A nanobody against a cytochrome c oxidase copper chaperone

Target, a cytochrome c oxidase copper chaperone from Cunninghamellaceae: MTDSVKTTSTHSGELPIGKDGKPLKPCCACPETKKVRDQCIFDKGEEHCQGLIDAHLKCMRDLGFKI

Starting nanobody, numbered sequentially like the target: QVKLEESGGGLVQAGGSLRLSCAASGSISGILLMGWFRQAPGKEREFVADIKRLSGSTYYADSVKGRFTIYRDNYKNTVYLQMNSLKPEDTAVYYCNAVRLFDFEQYWGQGTQVTVSS

Co-folded model of the target and the binder:
Amino acid sequence: MTDSVKTTSTHSGELPIGKDGKPLKPCCACPETKKVRDQCIFDKGEEHCQGLIDAHLKCMRDLGFKI
Amino acid sequence: QVKLEESGGGLVQAGGSLRLSCAASGSISGILLMGWFRQAPGKEREFVADIKRLSGSTYYADSVKGRFTIYRDNYKNTVYLQMNSLKPEDTAVYYCNAVRLFDFEQYWGQGTQVTVSS
Repeated sequence: MTDSVKTTSTHSGELPIGKDGKPLKPCCACPETKKVRDQCIFDKGEEHCQGLIDAHLKCMRDLGFKI
Repeated sequence: QVKLEESGGGLVQAGGSLRLSCAASGSISGILLMGWFRQAPGKEREFVADIKRLSGSTYYADSVKGRFTIYRDNYKNTVYLQMNSLKPEDTAVYYCNAVRLFDFEQYWGQGTQVTVSS
């Protein structure tokens, strides 16, 4: 005889879920856009990197981060 | 650390206007975005609007475009949400939010109630 399987799914309501079923971390998601954005900011300063900042922001929003 | 204080909420009739304010203090130089979310009873918190701290470019939820305007002061440590043509469905607790540039850590205010009566 089998009881119903009770799945406990406690997720932060603010974080999207990755392919492995775990919440994605904002510090580390979209690593390709983050890397080029961070390098640009380091080299030129934030004001001169708006395109790359926007690309990373778009990638994060497309993954479901509520930002 | 960043501390956020909201003000300006209240009760208003439909069609009316309110302006919310959010003052940031602490380590604000690393903040990319400041903005607003809202949460109505029994609903999930939803995005309203934000503004980039340095460039001033804005982004709005579709449900508020044309009615709400976000802007900031000259020192870029206070953001405002001008809410016009208010509807009962705008009733919610409005939360100020800030997003840190490098790791997207989020900071939240305690919220301010906006109630729109019909």

The site on the target was mostly helical, with hydrophobic Ile41, Ile53, Leu57 and Met60 lying among polar Arg37, Gln50, Asp54, His56 and Arg61. Loops added Pro26, Cys27, Glu46, Lys66 and Ile67. All structures and binding outcomes here were computed predictions, not measurements. Each mutant was made from the running best, initially the starting nanobody, and compared with it.

Leu101Asn/Phe104Asn changed the binder's CDR3. Leu101 had touched target Ile41 and Glu46 and made a backbone hydrogen bond to Arg37, while Phe104 sat among target Pro26, His56, Leu57, Met60 and Ile67. Predicted affinity fell sharply, and no reliable pose emerged. Small polar amides probably covered these largely nonpolar surfaces poorly.

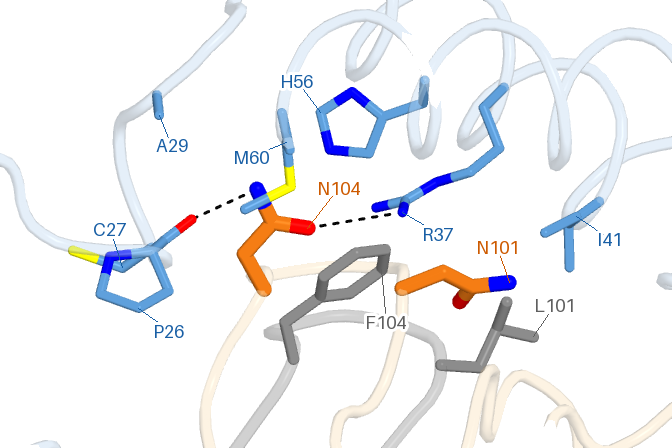
Leu101Asn/Phe104Asn with target Pro26, Arg37, Ile41 and Met60, showing old side chains in gray, new ones in orange and target residues in blue. Here and below, any dashes link polar atoms that lie close in one sampled model; a bond that most other predictions lack is treated as absent in the text.

Leu54Arg/Asp103Phe replaced a CDR2 leucine lying against target Glu46 and a CDR3 aspartate hydrogen-bonded, backbone to backbone, with target Cys27. The mutant came out behind in the prediction. Arginine might have paired with the glutamate, but the pose was too uncertain to tell.

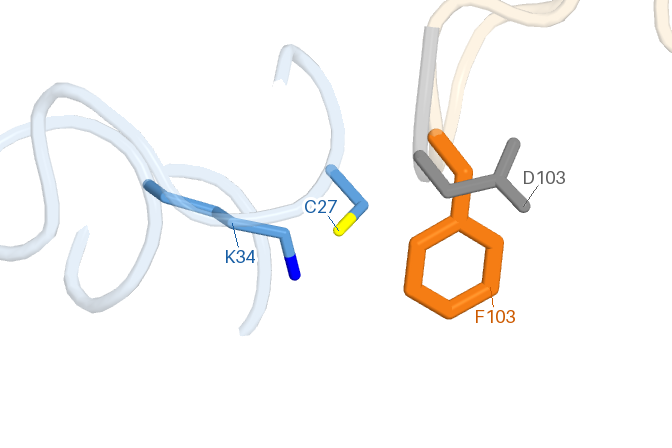
Asp103Phe with target Cys27 and Lys34.

In Leu32Trp/Tyr59His, the CDR1 leucine had rested on target Ile53 and the CDR2 tyrosine on target Arg61. This pair scored far below the running best and had no dependable placement. Tryptophan may have crowded the helix, or histidine may have covered the arginine less well.

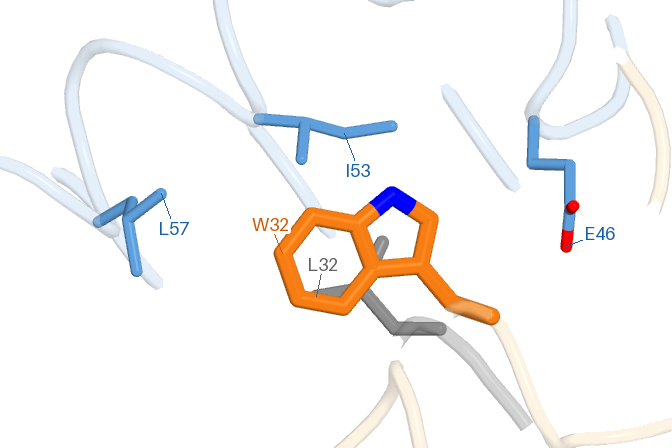
Leu32Trp with target Glu46, Ile53 and Leu57.

Lys52Asn/Phe104Gly changed a CDR2 lysine that hydrogen-bonded to target Gln50 and formed a salt bridge with Asp54, along with the ring beside target Met60. Predicted affinity decreased greatly, leaving the contacts unresolved. Glycine would vacate the hydrophobic patch and loosen CDR3, a plausible cause.

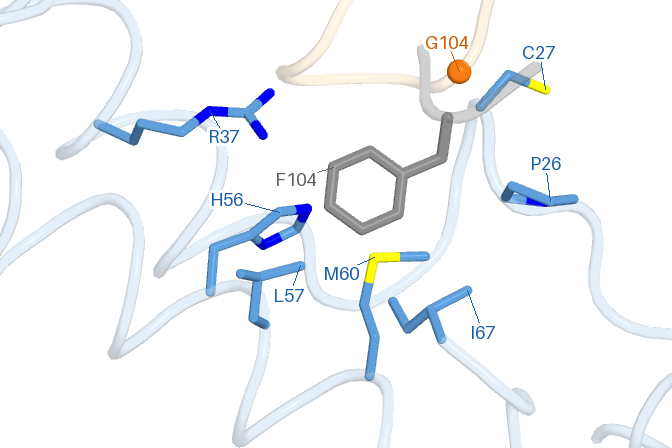
Phe104Gly with target Pro26, His56, Leu57, Met60 and Ile67.

Leu101Phe/Phe102Val altered neighboring CDR3 residues that both touched target Ile41 and made backbone hydrogen bonds to Arg37. It finished far behind in the prediction, without a clear pose. Both positions stayed hydrophobic, which suggested that shape mattered too.

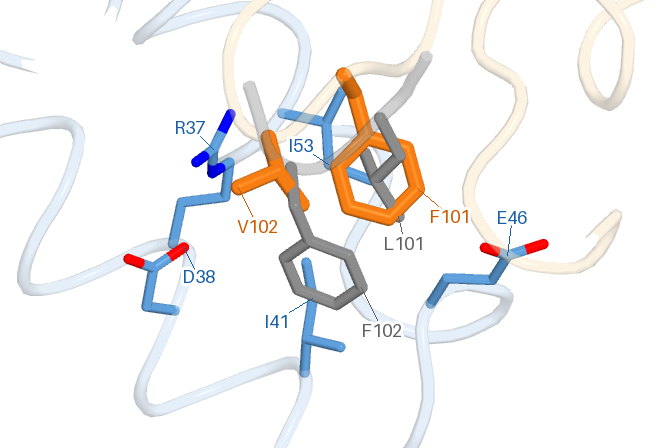
Leu101Phe/Phe102Val with target Arg37, Ile41 and Glu46.

Tyr59Pro/Phe102Tyr changed the rings lying against target Arg61 and Ile41, respectively. Predicted affinity fell steeply, and the binder could not be placed reliably. Proline may have distorted the CDR2 strand, though the added hydroxyl at 102 could also have contributed.

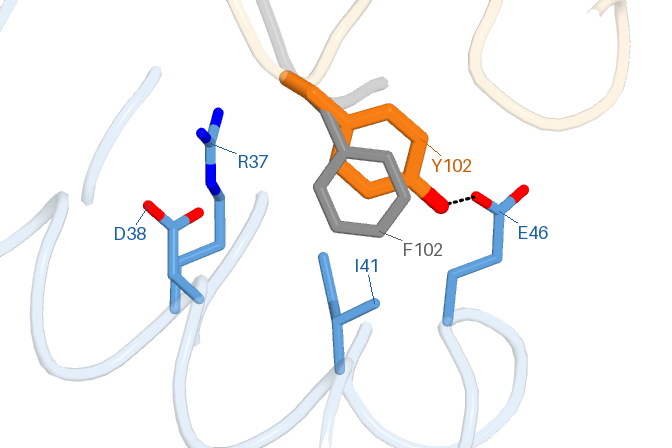
Phe102Tyr with target Arg37, Asp38, Ile41 and Glu46.

Tyr59Asp/Phe102Tyr involved the same contacts with target Arg61 and Ile41. It scored below the running best, again with uncertain geometry. The loss was milder than with proline, perhaps because aspartate better suited the strand or the nearby arginine.

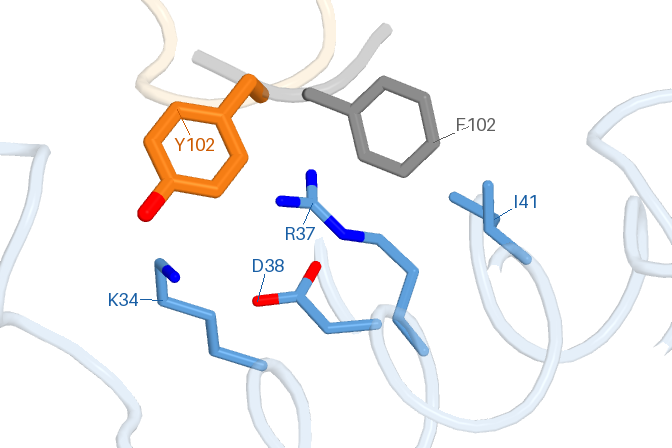
Phe102Tyr with target Lys34, Arg37, Asp38 and Ile41.

Leu101Trp/Gln106Leu replaced the leucine on target Ile41 and Glu46 and a CDR3 glutamine that only grazed target Lys66 and Ile67. A large decrease in predicted affinity followed. No trustworthy pose was available, but tryptophan may have been too bulky for the leucine's place.

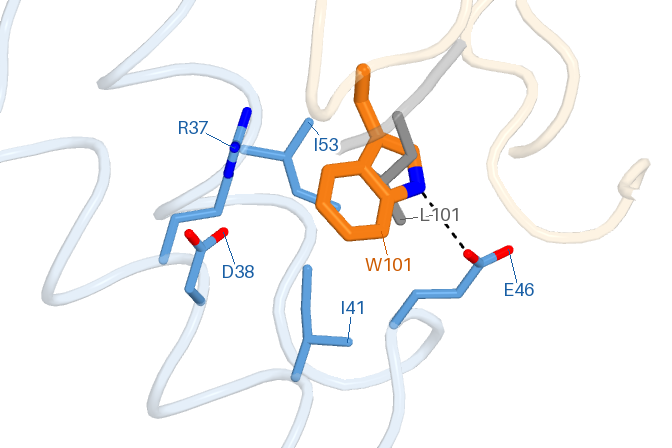
Leu101Trp with target Arg37, Ile41, Glu46 and Ile53.

Leu54Asp/Phe102Asn changed the side chains resting on target Glu46 and Ile41, respectively. The prediction put it far behind, with no settled arrangement. Aspartate could have repelled the glutamate, while asparagine offered the isoleucine little nonpolar surface.

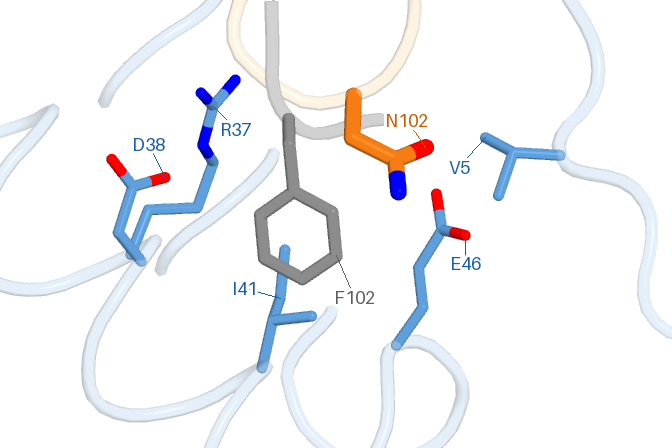
Phe102Asn with target Arg37, Asp38 and Ile41.

Tyr59Ile/Asp103Ala altered the residues meeting target Arg61 and Cys27. Predicted affinity decreased, and the new contacts were unclear. Alanine can still make backbone hydrogen bonds, so the cost may have come from altered loop shape or the missing tyrosine ring.

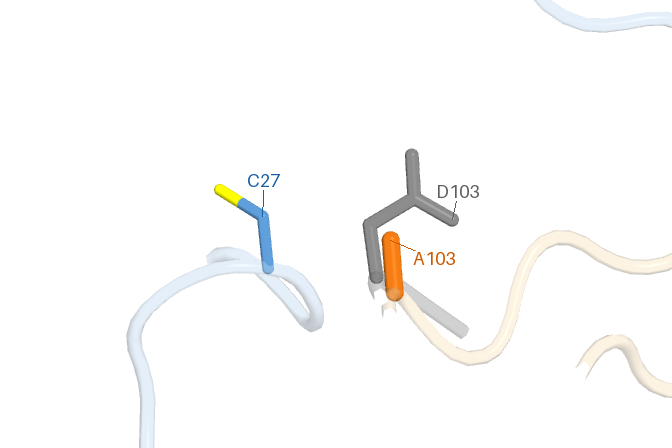
Asp103Ala with target Cys27.

Gly30Ser/Lys52Asn changed a CDR1 glycine with no persistent target contact and the lysine that bonded to target Gln50 and Asp54. Predicted affinity rose, and this became the running best. Ser30 stayed off the interface, Asn52 only brushed target Asp54 and Leu57, and binder Leu33 gained contact with target Ile67. These contacts did not fully explain the gain, but the salt bridge appeared dispensable. That pointed to Phe104Gly as the likelier problem in the earlier Lys52Asn pairing.

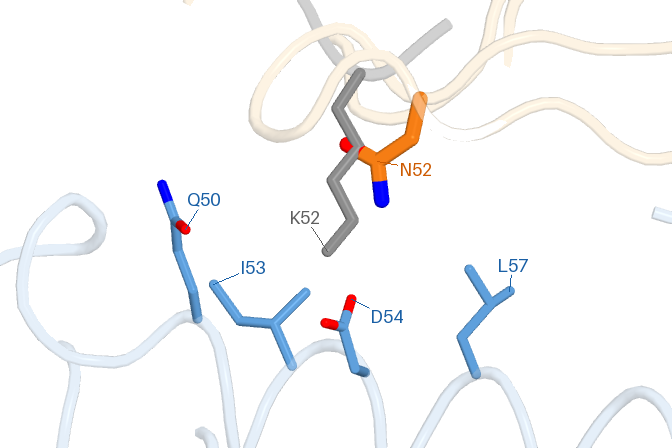
Lys52Asn with target Gln50, Ile53, Asp54 and Leu57.

With Ser30 and Asn52 carried forward, Leu101Met/Phe104Tyr replaced the leucine now touching target Ile41, Glu46 and Ile53 and the ring in the patch around target Met60. The mutant came out behind in the prediction. Tyr104 kept the same neighbors, while Met101 lay against target Arg37, Ile41, Glu46 and Ile53 but lacked the backbone hydrogen bond to Arg37. Either that loss or partial burial of the tyrosine hydroxyl could have been responsible.

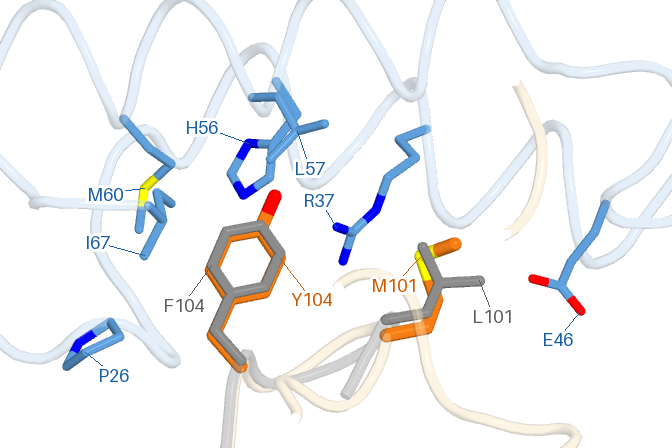
Leu101Met/Phe104Tyr with target Arg37, Glu46, His56 and Met60.

Leu32Ile/Phe104Tyr changed the CDR1 contact with target Ile53 and the same ring near target Met60. It scored far below the running best and gave no credible pose. Since Tyr104 had still docked alongside Met101, suspicion fell partly on isoleucine, which branches closer to the backbone than leucine.

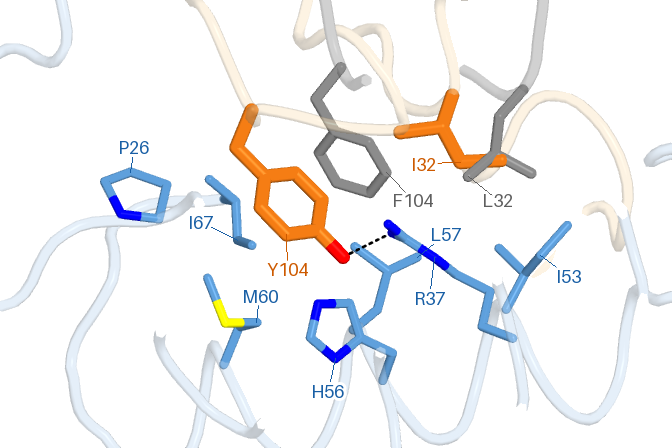
Leu32Ile/Phe104Tyr with target Ile53, His56, Leu57 and Met60.

Asp50Gln/Leu101Glu replaced the CDR2 salt-bridge partner of target Arg61 and the leucine among target Ile41, Glu46 and Ile53. Predicted affinity fell heavily, and the docking was uncertain. The mutations removed a charge pair and would put an acid beside target Glu46, both plausible costs.

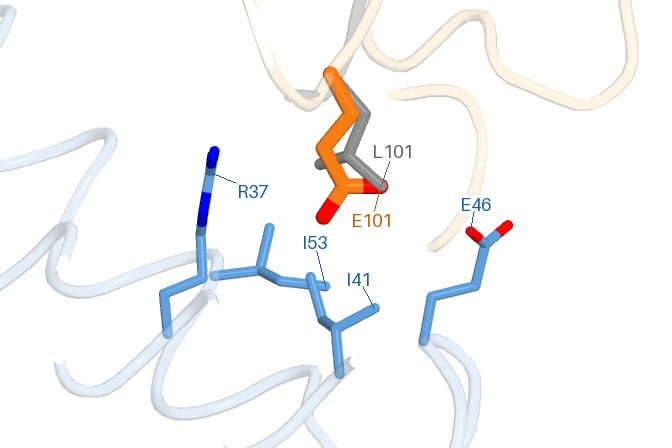
Leu101Glu laid onto the earlier design's pose, with target Arg37, Ile41, Glu46 and Ile53.

Leu101Lys/Phe104Trp changed that leucine by target Glu46 and the phenylalanine by target Met60. This combination came out far behind in the prediction, with no well-defined complex. Any attraction between lysine and glutamate was perhaps outweighed by poorer hydrophobic packing or an oversized ring at 104.

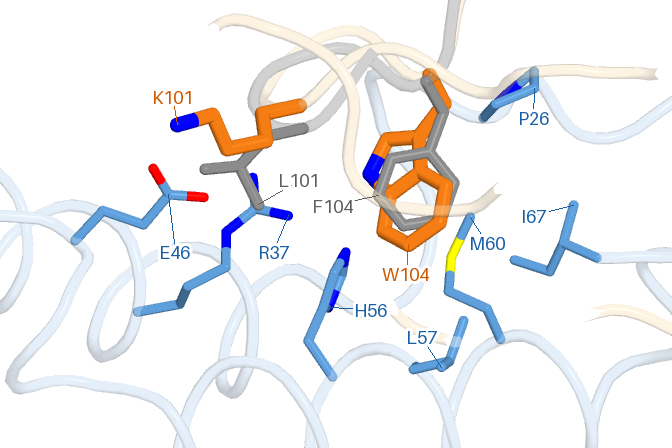
Leu101Lys/Phe104Trp with target Arg37, Glu46, Leu57 and Met60.

Leu32Ile/Asp103Ala altered residues touching target Ile53 and Cys27. Predicted affinity decreased sharply, and no contacts could be assigned reliably. Each mutation had already appeared in a losing pair, so either might have disturbed the fit of its loop.

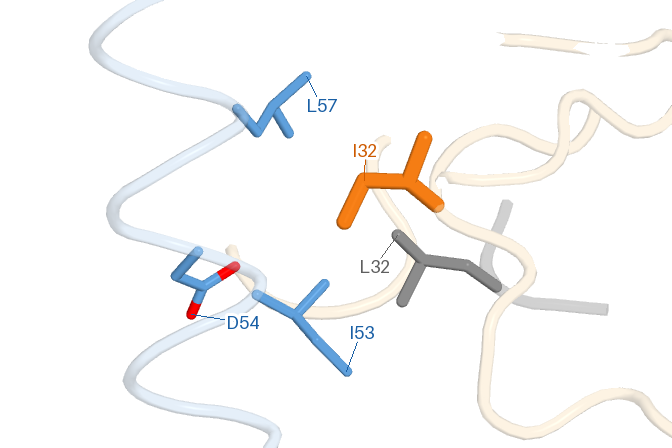
Leu32Ile with target Ile53, Asp54 and Leu57.

Ile28Thr/Asn52Gln changed a CDR1 isoleucine without lasting target contact and the asparagine that skimmed target Asp54 and Leu57. Predicted affinity increased, and both mutations were carried forward. Gln52 hydrogen-bonded to target Gln50 and Asp54 and lay against Leu57, while Thr28 stayed off the interface. Binder Leu54 gained target Glu47, although binder Leu32 and Leu101 lost target Ile53 and binder Leu33 lost target Ile67. Glutamine's extra methylene probably brought its amide within bonding reach, but an indirect effect of Thr28 remained possible.

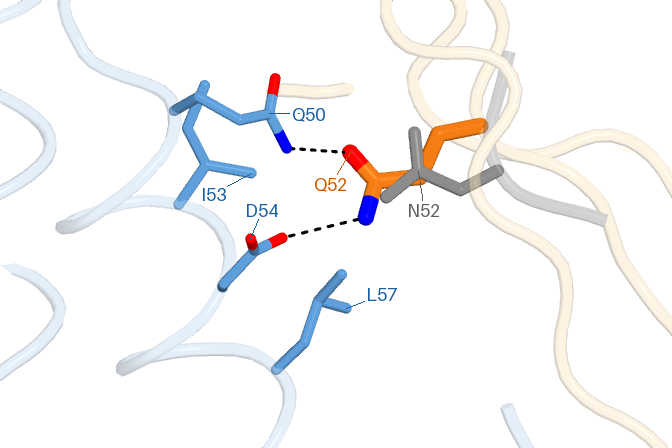
Asn52Gln with target Gln50, Ile53, Asp54 and Leu57.

Ser30Arg/Arg100Thr changed CDR1 and CDR3 residues that had no consistent target partner. Predicted affinity was essentially unchanged, and the running best was kept. Neither new side chain engaged the target, which probably explained the tolerance.

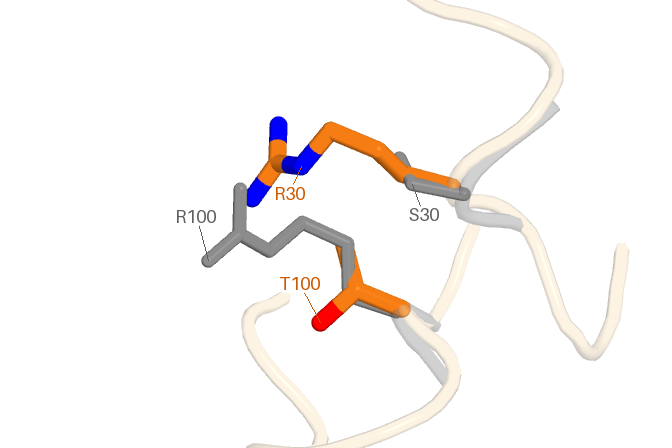
Ser30Arg/Arg100Thr, with no target residue close enough to be drawn.

The best design overall carried Ile28Thr/Gly30Ser/Lys52Gln: QVKLEESGGGLVQAGGSLRLSCAASGSTSSILLMGWFRQAPGKEREFVADIQRLSGSTYYADSVKGRFTIYRDNYKNTVYLQMNSLKPEDTAVYYCNAVRLFDFEQYWGQGTQVTVSS

It scored far above the starting nanobody in the prediction, and its interface was modelled with moderate confidence.

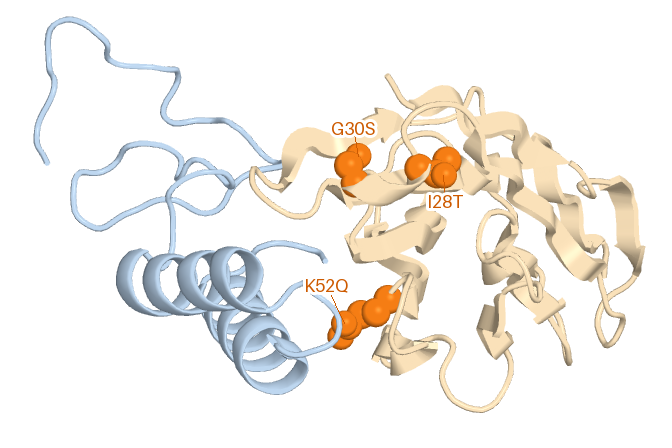
The whole final complex, with the target in pale blue, the binder in pale orange and side chains differing from the start as orange spheres.

The predictions favored a hydrophobic CDR3 of closely matched shape. Binder Leu101 and Phe102 covered target Ile41 and made backbone hydrogen bonds to Arg37, binder Asp103 paired its backbone with target Cys27, and binder Phe104 occupied the patch formed by target Pro26, His56, Leu57, Met60 and Ile67. Around them, binder Leu32 and Leu33 met target Leu57, and framework Phe37 and Phe47 supported the target's C-terminal end. In CDR2, the favored design had an acid at 50 and a tyrosine at 59 against target Arg61, an arginine at 53 and a leucine at 54 against target Glu46, and a neutral amide at 52 long enough to reach target Gln50 and Asp54.

Because mutations came in pairs, preferences at single positions remained inferences. Within that limit, the predictions favored keeping Leu101, Phe102 and Phe104 and avoiding polar, charged, smaller or bulkier replacements there. Every mutant that changed binder position 32, 50, 54, 59 or 103 also fell behind. The room for change appeared to lie at 52 and at the noncontacting positions 28, 30 and 100.